# Nanobody mutations against an RNA-binding S4 protein

The target is RNA-binding S4, a ribosome-associated protein from the Terrabacteria group, possibly a single domain of it.

Target sequence: MPERTVAISTDTIKLDAFLKWAGAAQTGGEAKQRIQRGEVQVNGVPERRRGRLLRPGDRVHLSGQPPLLVARGSV

Starting nanobody, numbered sequentially: QVQLVESGGGLVQAGGSLRLSCAASGFTSDVWRMEWYRQAPGKEREGVAAIDLDGHGTRYADSVKGRFTISRDNAKNTVYLQMNSLKPEDTAVYYCNVPVLISPYEVRSYWGQGTQVTVSA

The predicted pose of the binder on its target:
């Protein structure tokens, strides 16, 4: 699956918020559950902390979905 | 001040078509994604289609792929859902959604009122 660039207007974003922002999870609760089950990788490493801070350049992958690249928006 | 207004729902026979609209107003700038969801009686709300407004992609639920098409008109800040080959299982209230990143830890979703689509056998 081709990598999808997802822009954020803030300097950082928490992992659970990012999954909701990108549309990879529909709710914060879904995001939390998937993270805590180990279904999410950050920079190729499983991440189980929903509050993991992401920065532009970080790569996020939820099993069964396209990889996501965090990017800084032009706002 | 943020407003999302859906229209275009109605009663249609199976095999028919409807076109839904969602007009967005009151957003500052950077509406980067608009989404359609639906909720049938007794079921959880589910995603139907999404379009990235400053990216280059559309996404569809498997159940509607090939039958529904999402599009947008940038000048009117309006998203459309063309629904073809409708089935009774498509019966639901259809909602427009815009996510907004309000802080590093919170994404707020803005929802329209919904428009009813009823597909008779």
């Amino acid at each position: 699956m081709p990598e999808r660039t997802v822009a954020i207007s803030t300097d950082t974003i928490k992992l659970d918020a990012f999954l909701k922002w990108a549309g990879a999870a529909q709710t914060g609760g879904e995001a939390k559950q998937r993270i805590q089950r180990g279904e999410v990788q950050v920079n190729g490493v499983p991440e189980r902390r929903r509050g993991r801070l992401l920065r532009p350049g970080d790569r996020v992958h939820l099993s069964g979905q396209p990889p996501l690249l965090v990017a800084r928006g032009s706002v | 001040q943020v407003q999302l207004v859906e229209s275009g729902g109605g009663l249609v026979q199976a095999g028919g078509s409807l076109r839904l609209s969602c007009a967005a107003s009151g957003f500052t700038s950077d509406v980067w994604r608009m989404e359609w969801y639906r909720q049938a009686p007794g079921k959880e709300r589910e995603g139907v289609a999404a379009i990235d407004l400053d990216g280059h992609g559309t996404r569809y639920a498997d159940s509607v792929k090939g039958r529904f098409t999402i599009s947008r008109d940038n000048a009117k800040n309006t998203v459309y859902l063309q629904m073809n080959s409708l089935k009774p299982e498509d019966t639901a209230v259809y909602y427009c959604n815009v996510p907004v990143l309000i802080s590093p830890y919170e994404v707020r979703s803005y929802w329209g009122q919904g428009t009813q689509v009823t597909v008779s056998a």

All structures and binding effects described here were computed rather than measured.

## 1. P99->N

P99, in the nanobody's CDR3, rested against the target's W21. With asparagine there, predicted binding was much weaker than for the starting design. The mutant could not be placed reliably on the target. Proline offers a nonpolar ring and restrains the backbone, and losing either may have mattered.

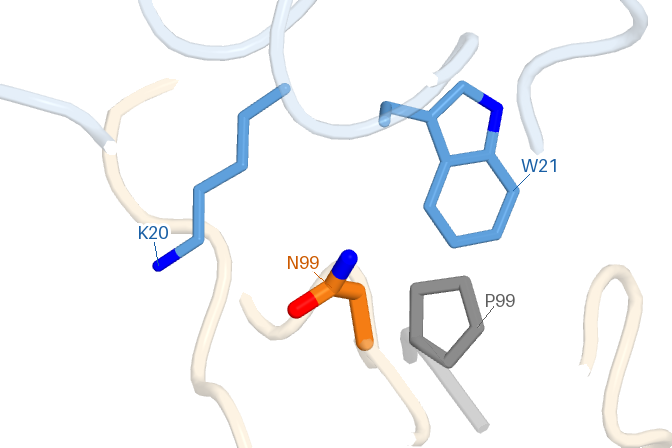
P99->N near target K20 and W21, with the old side chain in gray, the new one in orange and target residues in blue. The close-ups each come from a single predicted structure, whose polar contacts are dashed; the text goes by what most predictions agree on, which may be fewer bonds.

## 2. D30->W and P99->L

D30 in CDR1 only grazed target V75, while P99 lay against W21. The pair brought a large predicted loss and left the binding mode uncertain. Leucine's nonpolar character may be no substitute for proline's shape, although the bulky tryptophan could also have been responsible.

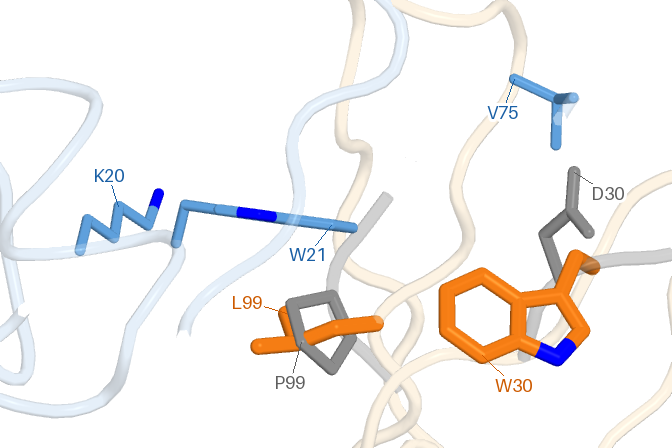
D30->W and P99->L laid onto the earlier design's pose, with target K20, W21 and V75.

## 3. L101->K and S109->D

In CDR3, L101 nestled among target I8, T10, I13 and W21, and S109 brushed target K20. The modelled interface deteriorated. The nanobody took a different pose, in which K101 hydrogen-bonded to the backbone of target G23 and D109 found no stable partner. A charge probably suited the leucine's largely hydrophobic site poorly, but neither mutation was tested alone.

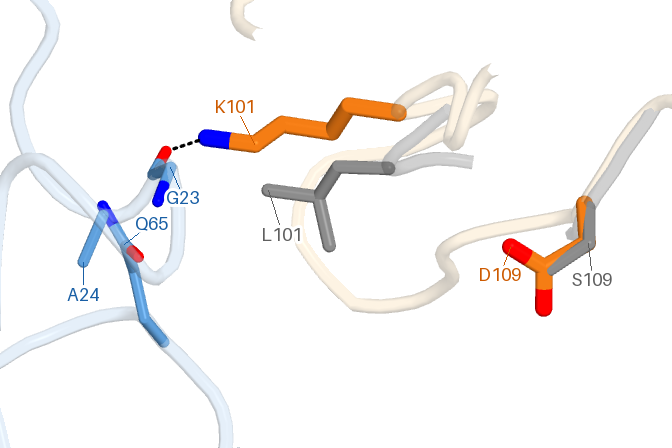
L101->K and S109->D, with the old binder laid onto the new pose and target G23, A24 and Q65 drawn.

## 4. Y105->I

Y105 in CDR3 lay against target K14. Isoleucine made predicted binding far weaker, and no dependable pose emerged. A flat aromatic ring can cover a lysine's long aliphatic stem, which a shorter, branched side chain may have failed to do.

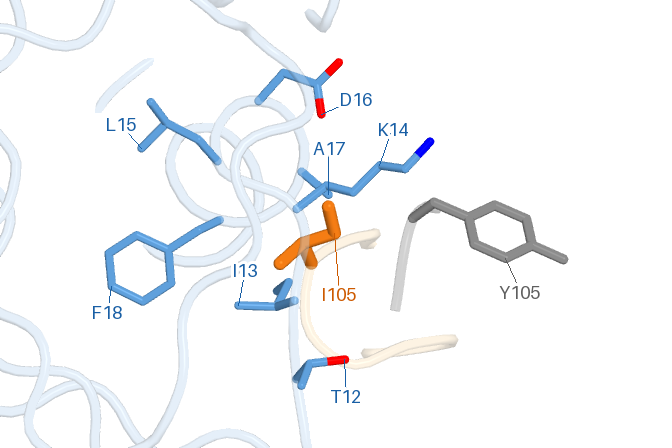
Y105->I laid onto the earlier design's pose, with target residues T12 through F18.

## 5. V107->Y

V107 in CDR3 fitted against A17, K20 and W21 on a target helix, and its backbone hydrogen-bonded to K20. The modelled interface deteriorated sharply, leaving the mutant's position unresolved. Tyrosine may have been too large for the space beside the helix.

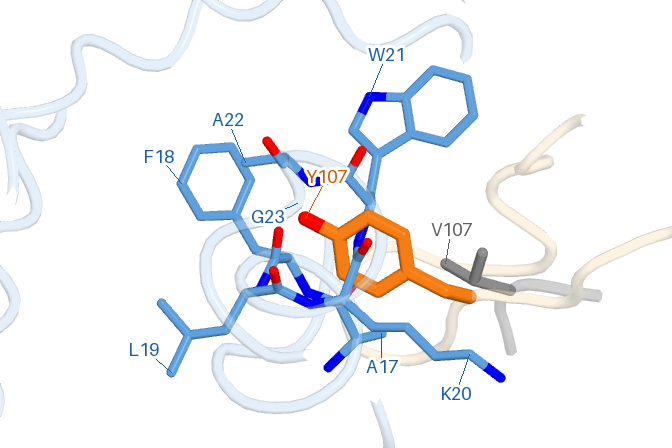
V107->Y laid onto the earlier design's pose, with target residues A17 through G23.

## 6. V107->G

This mutation removed the valine side chain that touched target A17, K20 and W21. A large predicted loss followed, again without a trustworthy pose. Glycine would leave the space empty and loosen the loop, so the site seemed to need filling as well as freedom from crowding.

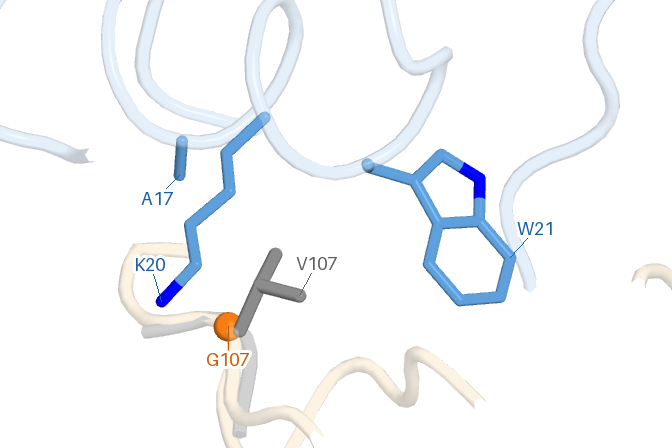
V107->G laid onto the earlier design's pose, with target A17, K20 and W21.

## 7. S103->Q

S103 in CDR3 made only glancing contact with target T10. Predicted binding was much weaker with glutamine, and the complex could not be modelled with confidence. So light a contact does not explain the loss, though serine may have helped shape the loop.

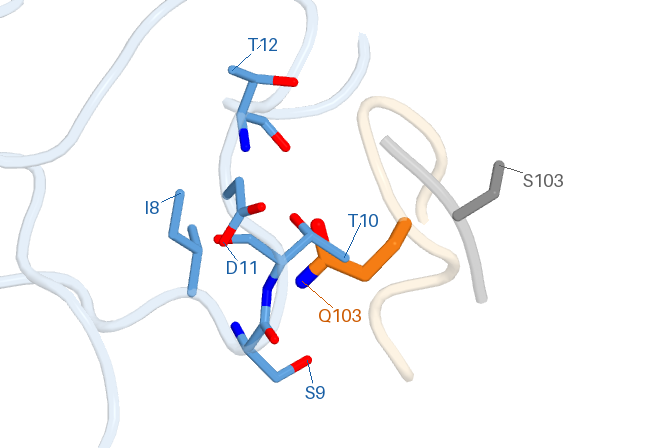
S103->Q laid onto the earlier design's pose, with target residues I8 through T12.

## 8. L101->D and Y105->K

Charged residues replaced L101, which met target I8, T10, I13 and W21, and Y105, which covered target K14. The result was a large predicted loss with no settled binding mode. Aspartate would be costly to bury in a nonpolar patch, and lysine might repel K14, so either could have contributed.

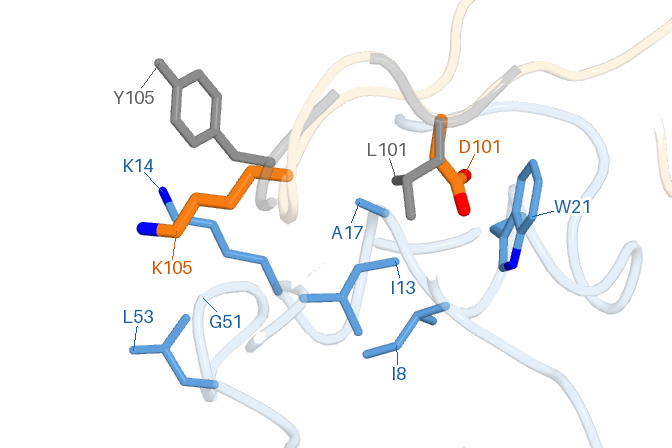
L101->D and Y105->K laid onto the earlier design's pose, with target residues including I8, I13, K14 and W21.

## 9. D52->Q and V100->F

D52 in CDR2 formed a salt bridge with R4 on a target strand, and V100 in CDR3 skimmed target W21. Predicted binding was weaker. Q52 still hydrogen-bonded to R4, while F100 touched W21 only lightly. Losing the negative charge plausibly hurt, since the nanobody's R33 and R59 also sat near the positive R4, but the phenylalanine's share is unknown.

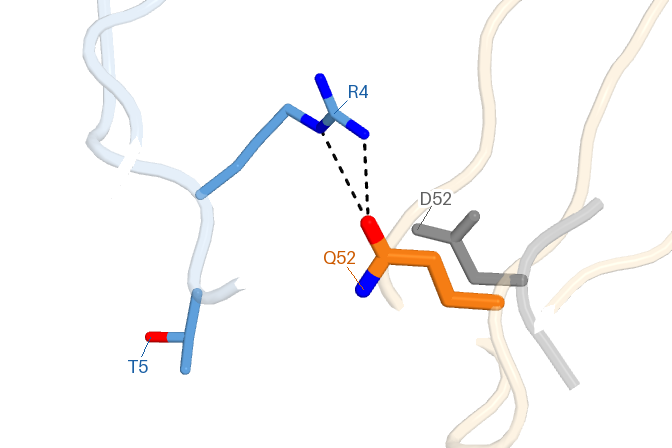
D52->Q with target R4 and T5.

## 10. V107->I

Isoleucine added one carbon to the valine that sat against target A17, K20 and W21. The modelled interface deteriorated greatly, and the placement became unreliable. Because the chemistry hardly changed, the site appeared to be selective for exact size and shape.

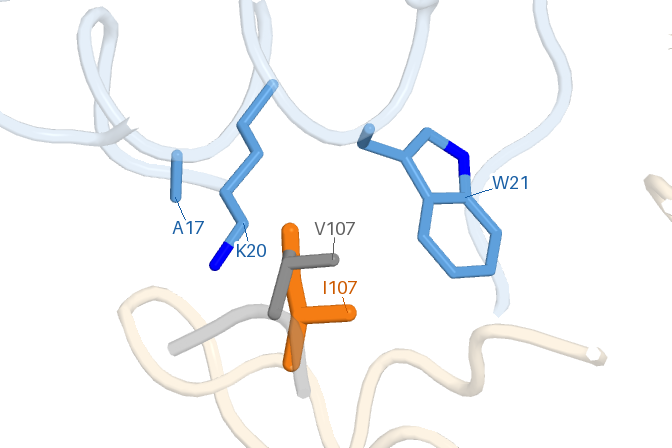
V107->I with target A17, K20 and W21.

## 11. P99->G and S109->I

P99 leaned on target W21, and S109 lay at the edge of target K20. Changing both produced a large predicted loss and no credible pose. Every mutant lacking P99 had now fared badly, consistent with the proline organizing CDR3, although only P99->N isolated that position.

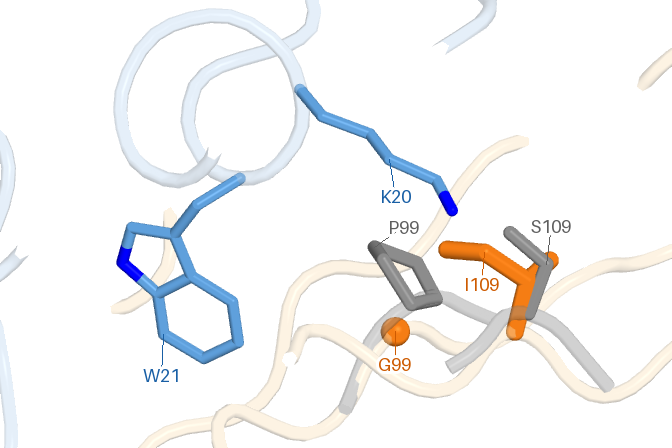
P99->G and S109->I with target K20 and W21.

## 12. D52->T and L101->Q

D52 paired with target R4, and L101 filled the patch formed by target I8, T10, I13 and W21. Predicted binding was weaker, and the pose was uncertain. The mutant gave up both a complementary charge and a hydrophobic side chain, whose likely costs could not be separated.

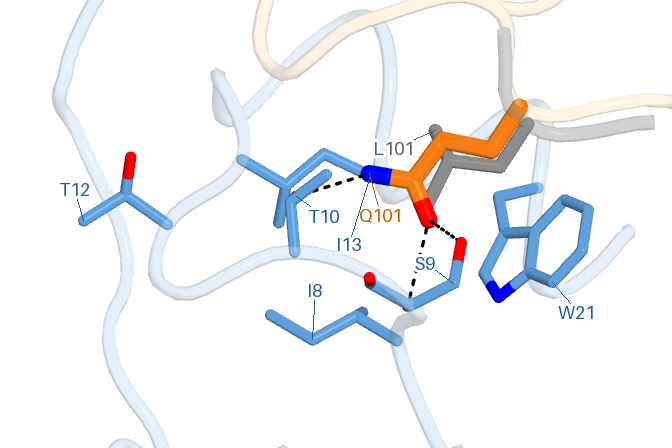
L101->Q with target I8, S9, T10, T12, I13 and W21.

## 13. P104->D and S109->D

P104 in CDR3 touched T10 in a target loop and shared a backbone-to-backbone hydrogen bond with K14, while S109 scarcely reached target K20. Together the mutations gave a predicted gain, and this mutant replaced the starting nanobody as the best design so far.

D104 kept the backbone bond and added a hydrogen bond to target T12, and D109 formed a salt bridge with K20. Both carboxylates thus found polar partners, which probably explains the gain, though neither can be credited alone. S109->D had made no such bridge alongside L101->K, suggesting that its value depended on the pose.

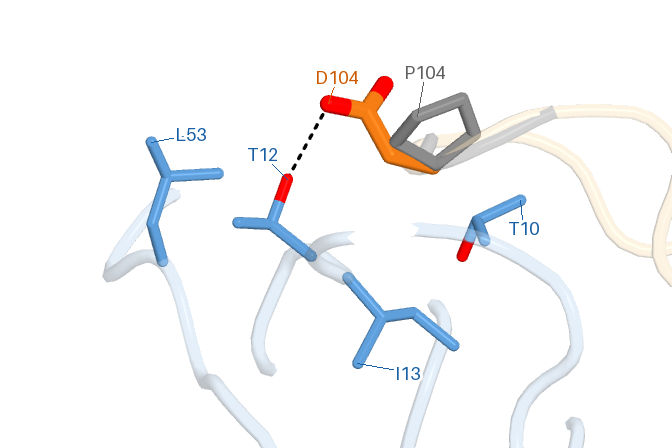
P104->D with target T10, T12, I13 and L53.

## 14. L101->I and D109->E

In the new best design, L101 contacted target I8, T10, I13 and W21, and D109 paired with K20. Against that design, predicted binding was far weaker.

I101 touched the same residues, but E109 lay against K20 without a salt bridge. Elsewhere, the nanobody lost the D52 salt bridge to R4 and the R33 hydrogen bond to the K20 backbone. Its W32 traded target V6 for G73, while R33 and R59 settled against target W21 and R4, respectively. Altered branching or extra length may have shifted the fit enough to break the polar contacts.

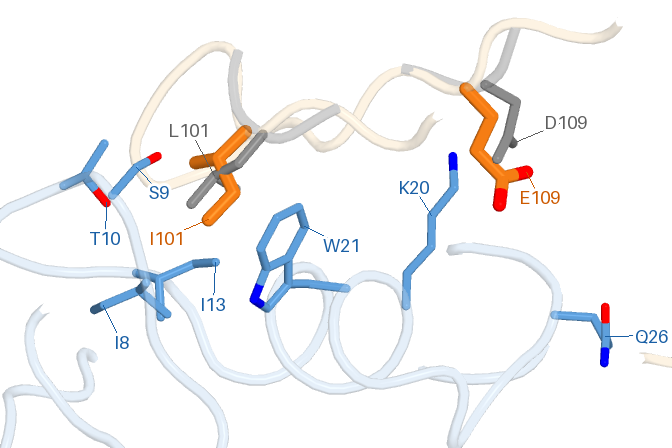
L101->I and D109->E with target residues including I8, I13, K20 and W21.

## 15. V107->M

Methionine, longer and more flexible, replaced the valine facing target A17, K20 and W21. The predicted loss relative to mutant 13 was large, and no reliable pose was found. With tyrosine, glycine and isoleucine also faring poorly, valine's compact shape seemed closely matched to this helix surface.

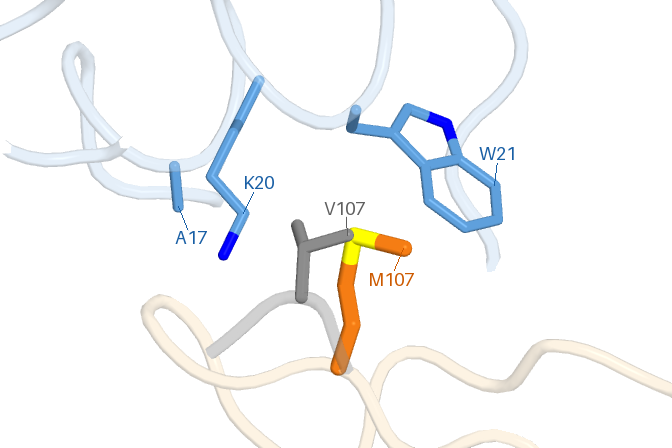
V107->M with target A17, K20 and W21.

## 16. G47->R

G47, in the framework, made only faint contact with target Q26. With arginine, the modelled interface improved over mutant 13, and the mutation was kept. R47 lay along Q26 and hydrogen-bonded to the backbone of target G23, although the V107 backbone bond to K20 disappeared. The long side chain probably reached target surface that glycine could not, outweighing that loss.

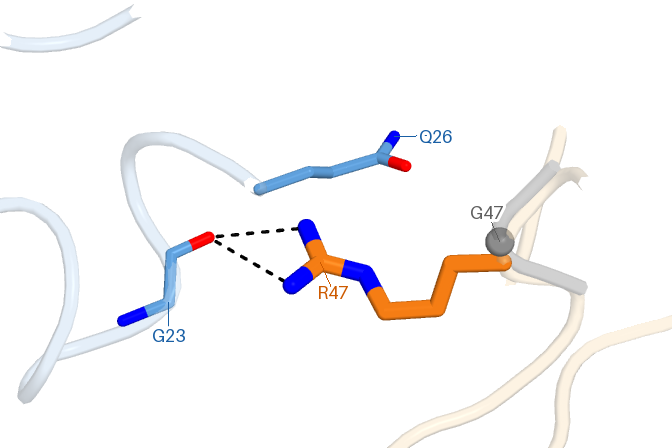
G47->R with target G23 and Q26.

## The best design and what the target favors

Mutant 16 was the best overall, carrying G47->R, P104->D and S109->D. Its interface was modelled with confidence, and its predicted binding was much stronger than that of the starting nanobody.

Final sequence: QVQLVESGGGLVQAGGSLRLSCAASGFTSDVWRMEWYRQAPGKERERVAAIDLDGHGTRYADSVKGRFTISRDNAKNTVYLQMNSLKPEDTAVYYCNVPVLISDYEVRDYWGQGTQVTVSA

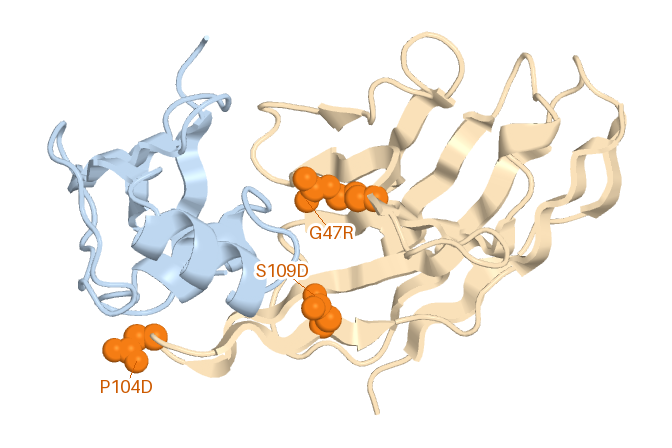
The final complex, with the target in pale blue, the nanobody in pale orange and side chains that differ from the start as orange spheres.

The predictions favored a closely fitted hydrophobic core around target W21, with the nanobody's L101 against the I8 and I13 patch and V107 against the helix. They also favored aromatic Y105 beside target K14, and keeping P99 and S103, possibly for loop shape. W32 and R33 contacted W21 as well, but were never mutated.

Around that core, the predictions favored polar side chains with specific target partners: aspartate at 52 for R4, at 104 for T12 and at 109 for K20, and arginine at 47 for the G23 backbone and Q26. Only the arginine's benefit was isolated.

The predictions argued against resizing V107 and, less directly, against putting polar or charged residues at 101 or neutralizing D52. Even conservative swaps brought large predicted losses, so similar chemistry was no guarantee of a similar fit.